Mutating a nanobody against a bacteriophage CI repressor domain protein

The target is a bacteriophage CI repressor N-terminal domain-containing protein, with this sequence: MIKFDNSRNVINRILSAYKLKTVKSLADRWDITASVIGSRVQRNTFPSDFVIKCILDTGADLKWLCTGEGEPNIDGIKTEKKSIELSSEALEKLERIAALKNSGAITDDEYQLLKSSIFNK

The binder is a nanobody (VHH) that starts from this sequence: EVQLVESGGGVVQPGRSLRLSCAASGFTLSNYLMHWVRQAPGKGLEWIGNIYPGGETDYNPSLKSLVTISRDDSTNTLYLQMNSLRAEDTAIYYCARGNFWEDDVEDFQYWGKGTLVTVSS

Modelled complex:
């Protein structure tokens, strides 16, 4: 399991990865309420579902999102990979979420939900 | 306890450059949206720019060509580089910790004492 510092810092780094200025704007982007995000901070538990979604959307580095250490990888050249092949993009996403499941960062149920979203539109 | 201490101000000639520092203690700078603001004598506050946890910056469009915000995570210090200084840049300069959580009335709850920059021939 990857260590993390705390839930507020993780959310702040997620906001940085999307280049958003408020939790409300993140909630709007994710089509959820800000209170859902706020409750994760109150619990100070690892927000694995939010982290996975952020990685899939932005390419942000897992270690950086969890701890603030290392490079954020949010200025990377994402368009090079998107233009290659559709199956390659799906395989990359599957490899990322499988690594998260194997590390214990997500549950089996979370893994199955994320996997189905990659194959379903 | 959270503290922000600005330094590097003083009297400078027009056309010169100056770098201000903001030493932070009680928190890790790179987990927060950090801002620089200034207040000229008898005027309101003017936002200069910010830096995200991931290192991306935004600037006031009227100042963008004159300023650069950077951060040294190893010393937990925020910087403001100002070039081609003019008399109208005379102001007290503050660093502030931003608030990603928009429903909070504490948007810039933590401010430094400020450092005075006087641009005079």
């Amino acid at each position: 399991m990857i260590k993390f510092d705390n839930s507020r810092n993780v959310i702040n780094r997620i906001l940085s990865a999307y280049k958003l200025k408020t939790v409300k704007s993140l909630a709007d982007r994710w089509d959820i309420t800000a209170s859902v995000i706020g409750s994760r901070v109150q619990r100070n538990t690892f927000p694995s579902d939010f982290v996975i979604k952020c990685i899939l959307d932005t390419g942000a580095d897992l270690k950086w999102l969890c701890t603030g250490e290392g490079e954020p990888n949010i200025d990377g050249i994402k368009t090079e990979k998107k233009s290659i092949e559709l199956s390659s993009e799906a395989l990359e996403k599957l490899e990322r979420i499988a690594a998260l499941k194997n590390s214990g960062a997500i549950t089996d149920d979370e893994y199955q939900l994320l996997k189905s979203s990659i194959f379903n539109k | 306890e959270v503290q922000l201490v600005e330094s590097g101000g003083g009297v400078v000639q027009p056309g010169r450059s100056l770098r201000l520092s903001c030493a932070a203690s009680g928190f890790t700078l790179s987990n927060y949206l950090m801002h620089w603001v200034r207040q000229a004598p008898g005027k309101g506050l003017e936002w200069i720019g910010n830096i995200y946890p991931g290192g991306e910056t935004d600037y006031n469009p009227s100042l963008k060509s004159l300023v650069t915000i950077s951060r040294d995570d190893s010393t937990n210090t925020l910087y403001l580089q100002m070039n081609s200084l003019r008399a109208e840049d005379t102001a007290i300069y503050y660093c502030a910790r931003g608030n990603f959580w928009e429903d909070d009335v504490e948007d810039f709850q933590y401010w430094g004492k400020g450092t005075l920059v006087t641009v005079s021939s």

Residues are numbered sequentially along each chain, not by an antibody scheme. The site on the target includes a helical stretch bearing Arg8, Asn9, Ile11, Asn12, Arg13, Leu15 and Ser16, a loop from Lys19 to Thr22, and the helical residues Val23, Gly38 and Val41. The nanobody meets it with all three binding loops, CDR1, CDR2 and CDR3. All structures and binding changes here are computed predictions, not measurements. Each candidate is compared with the parent sequence, the best design so far, and its mutation is carried forward only if it improves on that parent.

The first candidate carries Gln109Glu in CDR3, where the glutamine has no steady contact with the target. With this mutation, binding is expected to increase relative to the parent sequence, and Glu109 is carried forward. The glutamate makes no steady contact either, so direct contacts do not explain the gain. A negative charge may suit a site rich in arginine and lysine.

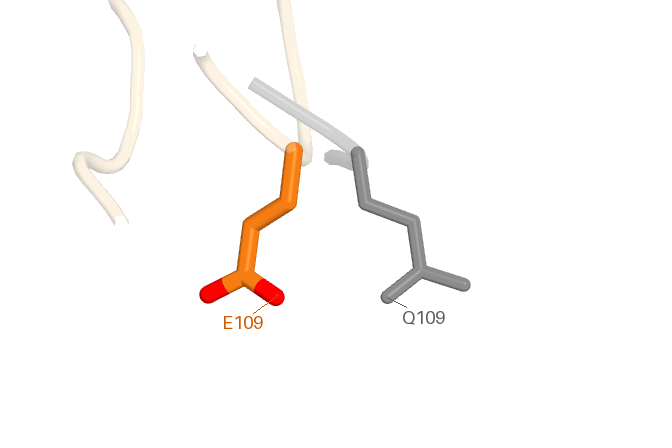
Gln109Glu is shown with the old side chain in gray and the new one in orange; target residues, blue in these close-ups, are too distant to be drawn. Each close-up shows one of several predicted models, with close polar atoms joined by dashes; the text follows the consensus of the predictions, so the two can differ.

Pro53Leu replaces a CDR2 proline that rests against target Ser16. When it is modeled, the complex is destabilized, so the proline stays. Leucine reaches target Asn12 and Arg13 as well as Ser16, and its backbone hydrogen-bonds to Ser16. However, the pose shifts, and binder Phe100 takes over from Trp101 against target Arg8 and Ile11. The compact, rigid proline may seat the loop better, even though leucine touches more of the target.

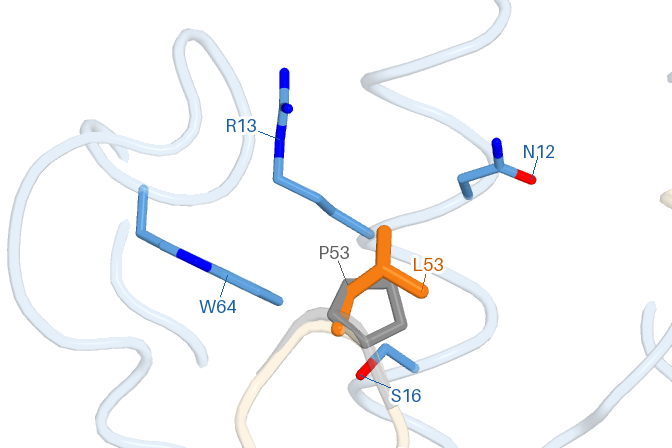
Pro53Leu is shown with target Asn12, Arg13, Ser16 and Trp64.

Trp101Gln changes a CDR3 tryptophan that lies against target Arg8, Ile11, Val23, Ile37, Gly38 and Val41 and hydrogen-bonds to Asn12. The change greatly decreases predicted affinity and is set aside. This candidate cannot be placed on the target with confidence, so its contacts are unknown. Glutamine can still form hydrogen bonds, but it probably cannot cover this largely nonpolar patch as the broad indole ring does.

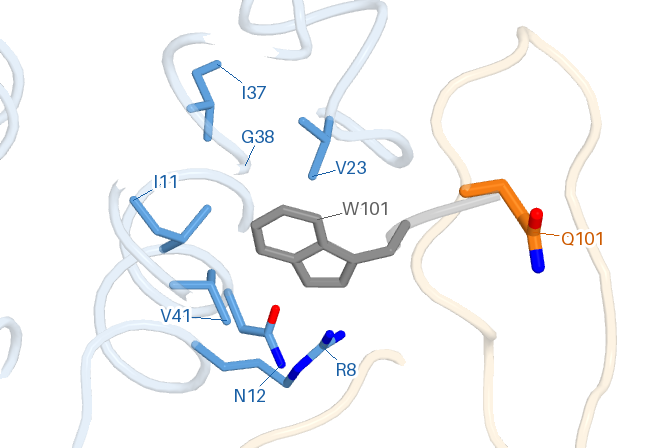
Trp101Gln is laid onto the parent's pose, with target Arg8, Ile11, Asn12, Val23, Ile37, Gly38 and Val41.

Asn31Gly removes a side chain in CDR1. The asparagine touches target Asn9, hydrogen-bonds to Arg13, and uses its backbone to bond to Asn12. With glycine in its place, binding is predicted to be sharply reduced, and Asn31 is kept. No reliable arrangement of the complex emerges. Glycine has no side chain to offer target Arg13, and it may also make the loop more flexible.

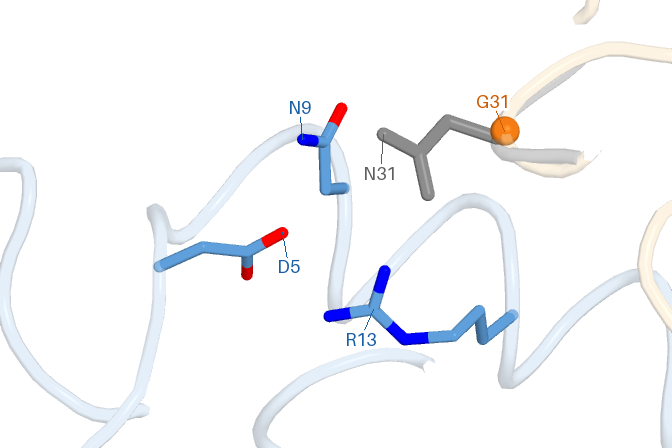
Asn31Gly is shown with target Asp5, Asn9 and Arg13.

Tyr52Gln alters a CDR2 tyrosine that lies against target Ser16, Lys19 and Lys21 and hydrogen-bonds to the backbone of Lys19. Under this mutation, the modeled interface becomes neither clearly stronger nor weaker, so the parent sequence stands. In a shifted pose, glutamine still touches target Ser16 and bonds to the backbone of Leu20, while binder Phe100 moves from target Lys21 to Arg8 and Ile11. A neutral polar side chain can apparently stand in for the ring.

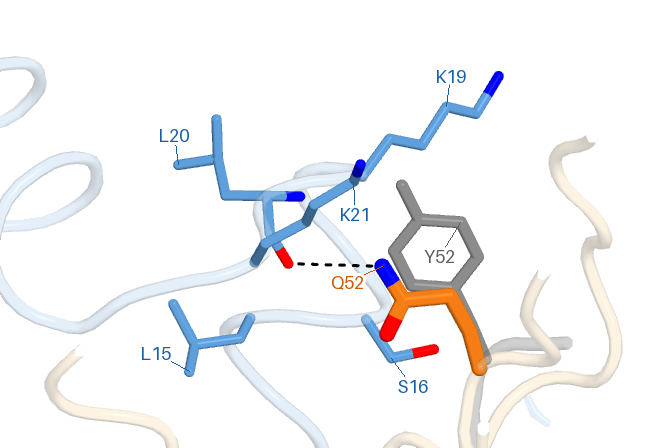
Tyr52Gln is shown with target Leu15, Ser16, Lys19, Leu20 and Lys21.

Tyr52Lys puts a positive charge in place of the same tyrosine, beside target Ser16, Lys19 and Lys21. For this candidate, binding is expected to decrease, and tyrosine is retained. The new lysine touches target Ser16 and Lys19, but the pose shifts, and target Lys21 loses both its salt bridge with binder Asp58 and its hydrogen bond with binder Asn50. Since glutamine is tolerated here, repulsion between lysines is a likelier cause than loss of the ring.

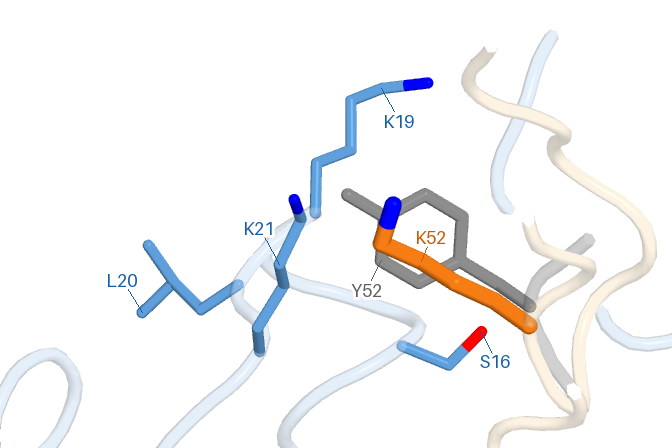
Tyr52Lys is shown with target Ser16, Lys19, Leu20 and Lys21.

Asp103Arg reverses the charge of a CDR3 residue that only grazes target Thr22 and Lys24. When it is modeled, the complex is strongly destabilized, and the mutation is dropped. The prediction gives no dependable placement of the binder. A long, positive side chain is plausibly unwelcome near the target's lysines, however little the aspartate touches them.

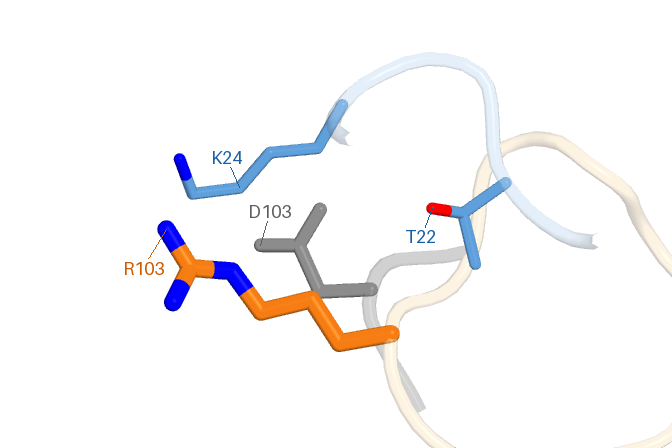
Asp103Arg is shown with target Thr22 and Lys24.

Leu29Ile exchanges a CDR1 leucine, which has no lasting contact with the target, for its isomer. The change increases predicted affinity, and Ile29 joins Glu109 in the parent sequence. Isoleucine also stays off the target, but the pose shifts. Binder Phe100 gains target Arg8 and Ile11 while leaving Asn12 and Lys21, and binder Arg97 comes close to the like-charged target Arg8. The effect seems indirect, perhaps because a side chain branched nearer the backbone changes how CDR1 sits.

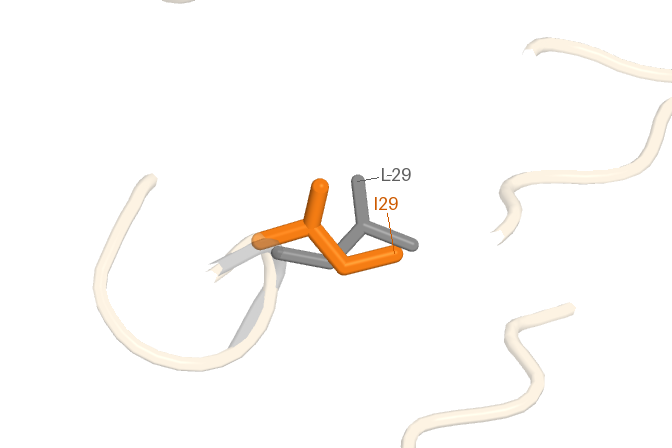
Leu29Ile is shown, with no target residue near enough to be drawn.

Asn31Ser shortens the CDR1 residue that meets target Asn9, Asn12 and Arg13. With this mutation applied, predicted binding is greatly reduced, so asparagine remains. Serine preserves the contact with target Asn9 and the backbone bond to Asn12, but not the hydrogen bond to Arg13. The bond between binder Asn50 and target Lys21 also disappears. Serine is polar, but it is probably too short to do the work of the asparagine amide.

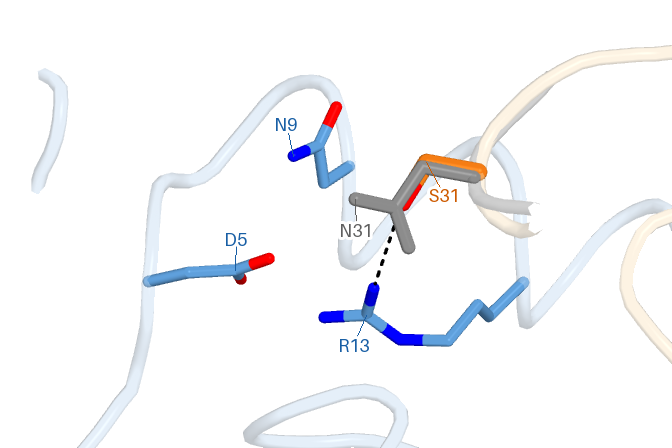
Asn31Ser is shown with target Asp5, Asn9 and Arg13.

Asn31Pro replaces the same asparagine, with its bonds to target Asn12 and Arg13, by a cyclic residue. The interface is predicted to become much weaker, and the parent sequence is unchanged. The binder's position is too uncertain for contacts to be read. The proline side chain cannot hydrogen-bond to target Arg13, and its ring may also distort the backbone that faces Asn12.

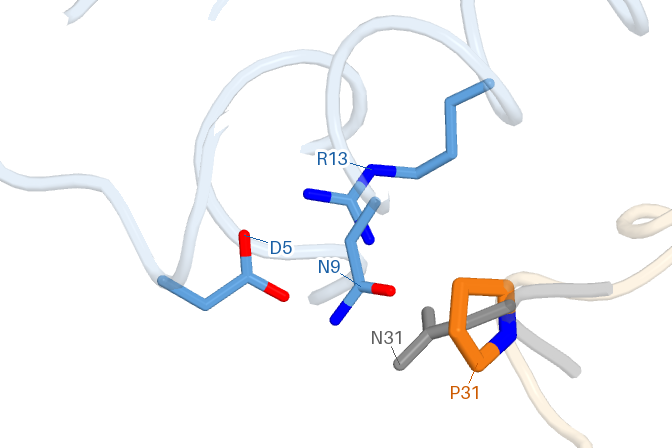
Asn31Pro is laid onto the parent's pose, with target Asp5, Asn9 and Arg13.

Gly54Trp introduces the largest side chain at a CDR2 glycine whose backbone hydrogen-bonds to target Ser16. Binding is expected to fall far below that of the parent sequence, and glycine is kept. No trustworthy pose is found. The loop approaches the target helix closely here, so tryptophan may not fit, or the backbone may need a shape that glycine adopts most easily.

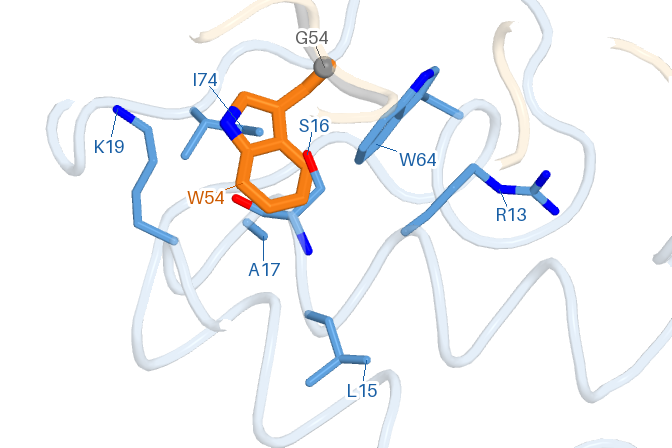
Gly54Trp is laid onto the parent's pose, with target residues including Arg13, Ser16, Ala17, Lys19 and Trp64.

Asn31Gly is next made in the parent containing Ile29, where asparagine still meets target Asn9, Asn12 and Arg13. The modeled complex is greatly destabilized, and the mutation is again left out. This time the contacts can be read: glycine keeps only the backbone bond to target Asn12. Binder Phe100 also moves from target Arg8 and Ile11 back to Asn12 and Lys21. As with serine, the backbone bond appears insufficient without the bond to target Arg13.

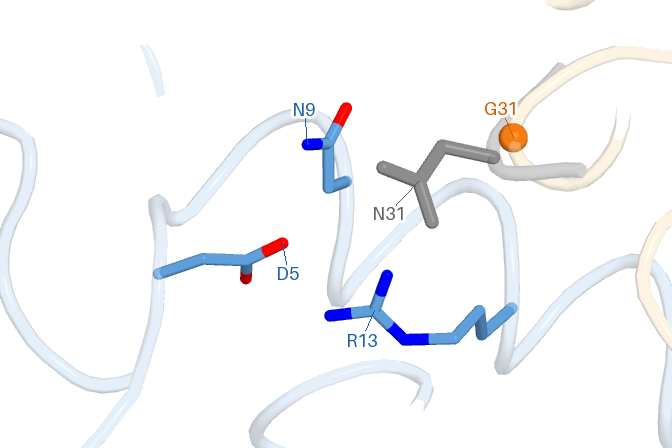
Asn31Gly is shown in the Ile29 parent, with target Asp5, Asn9 and Arg13.

Glu102Ser places a small, neutral residue at a CDR3 position where glutamate just brushes target Thr22. The change raises computed affinity, and Ser102 is carried forward with Ile29 and Glu109. Serine touches target Thr22 just as lightly, while binder Phe100 regains contact with target Asn12. The serine's own contacts do not account for the gain, but a smaller side chain may let CDR3 settle more closely.

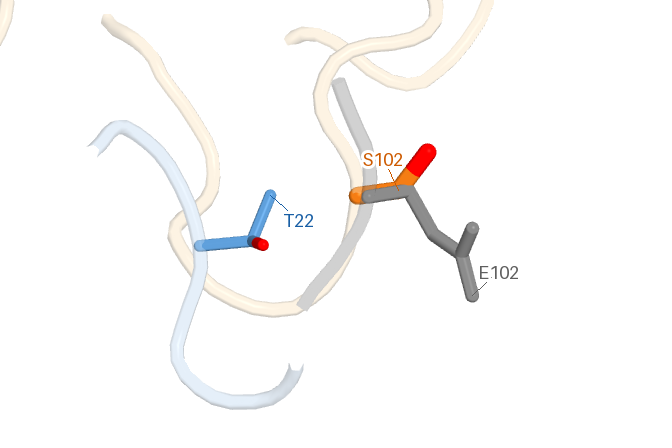
Glu102Ser is shown with target Thr22.

Tyr52Phe removes the hydroxyl from the CDR2 ring lying against target Ser16, Lys19 and Lys21. With it applied, predicted binding is roughly maintained, and the parent keeps tyrosine. Phenylalanine touches the same residues, although binder Asp103 loses contact with target Lys21. The hydroxyl seems to add little, in keeping with a position that accepts different neutral side chains.

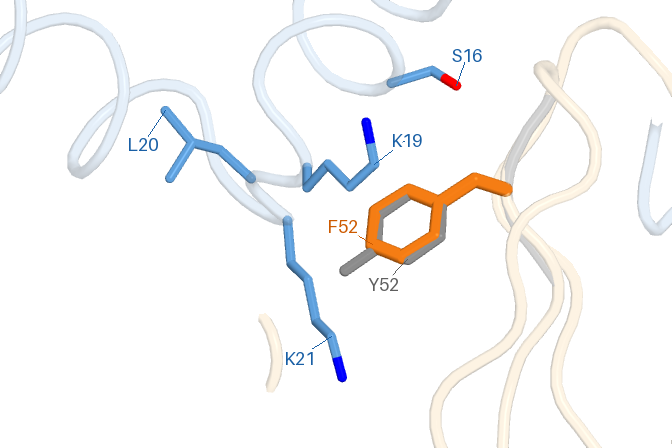
Tyr52Phe is shown with the parent laid onto the new pose, beside target Ser16, Lys19, Leu20 and Lys21.

Asp103Tyr replaces the CDR3 aspartate, which in the current parent rests against target Lys21 and Thr22. Under this mutation, the computed interface becomes much weaker, so Asp103 stays. Tyrosine keeps the contact with target Thr22 but loses Lys21. Both arginine and tyrosine add bulk and remove a negative charge, which suggests that a small acidic residue suits this spot, although the two candidates cannot separate size from charge.

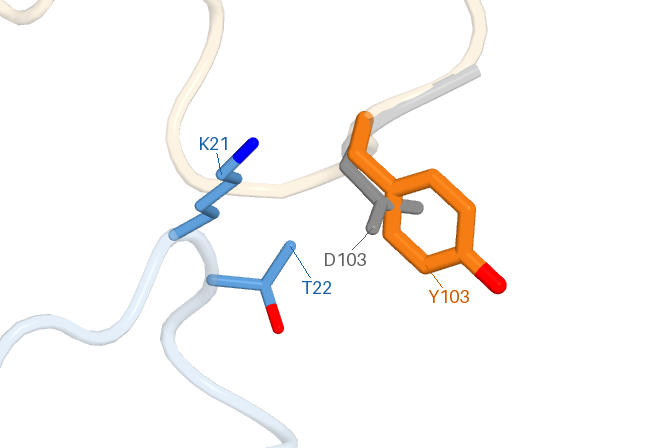
Asp103Tyr is shown with target Lys21 and Thr22.

Glu109Gln restores the starting residue at a CDR3 position where glutamate now forms a salt bridge with target Arg8. Binding is expected to decrease relative to the parent sequence, and Glu109 is retained. Glutamine makes no steady contact, and the pose shifts. Because the two side chains are similar in size, the negative charge is probably what matters, which agrees with the first candidate.

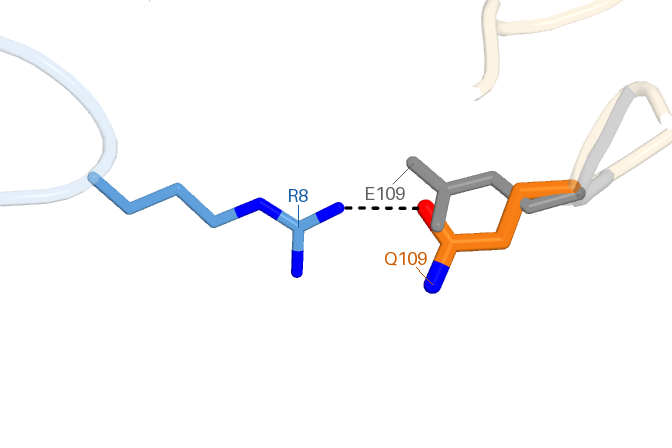
Glu109Gln is shown with target Arg8.

Asn31Gly is now made in the parent that includes Ser102, with the asparagine still engaging target Asn9, Asn12 and Arg13. When it is modeled, the complex is destabilized, though by less than in the earlier parents, and Asn31 stays. Glycine again holds only the backbone bond to target Asn12. The pose shifts and binder Tyr52 gains a hydrogen bond to the backbone of target Lys19, which may partly offset the loss.

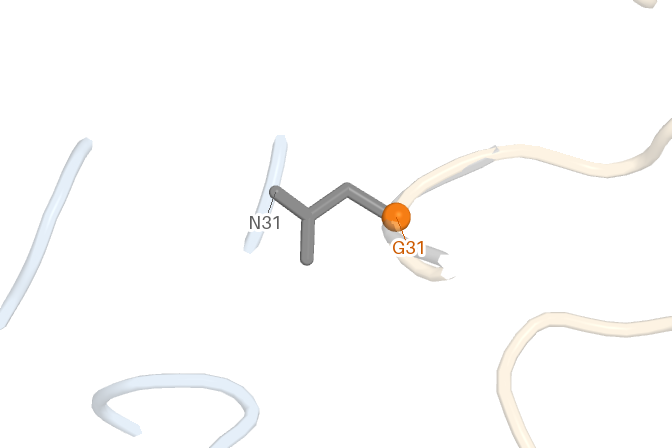
Asn31Gly is shown with the parent laid onto the new pose and no target residue close enough to be drawn.

The best design in the series is Leu29Ile + Glu102Ser + Gln109Glu. It is predicted to bind far better than the starting design, and its interface is modeled with confidence. Its sequence is: EVQLVESGGGVVQPGRSLRLSCAASGFTISNYLMHWVRQAPGKGLEWIGNIYPGGETDYNPSLKSLVTISRDDSTNTLYLQMNSLRAEDTAIYYCARGNFWSDDVEDFEYWGKGTLVTVSS

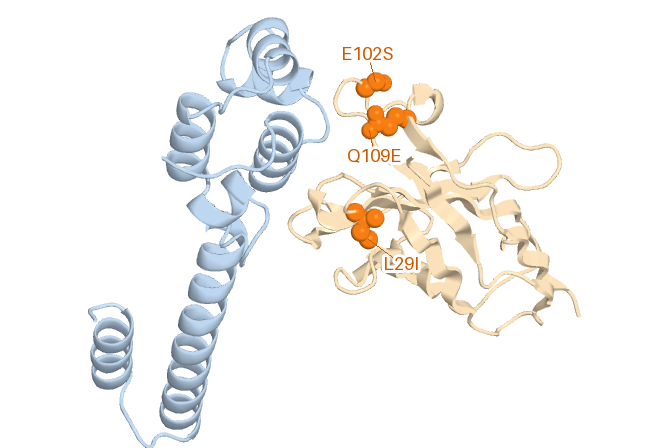
The whole final complex is shown with the target in pale blue, the binder in pale orange, and the side chains of Leu29Ile + Glu102Ser + Gln109Glu as orange spheres.

Against this target, the predictions favor a binder that combines hydrogen bonds to the helix, aromatic cover for the nonpolar patch and acidic partners for the basic residues. In CDR1 they favor asparagine at position 31, which reaches target Arg13, over glycine, serine or proline. In CDR2 they favor compact Pro53 and Gly54 beside target Ser16 over the bulkier replacements tried. Binder position 52 accepts tyrosine, phenylalanine or glutamine, but lysine is best avoided. In CDR3, Phe100 and Trp101 cover the patch around target Val23. Phe100, which also bonds backbone to backbone with Val23, is never varied, while replacing Trp101 with glutamine carries a large predicted cost.

Around these residues, the favored design pairs binder Glu109 with target Arg8 and binder Asp58, also unvaried, with target Lys19 and Lys21. It keeps the small, acidic Asp103 beside target Lys21 and Thr22, where arginine and tyrosine are strongly disfavored. The predictions also prefer isoleucine at binder position 29 and serine at 102, which have little or no contact with the target and probably help by positioning the loops that do.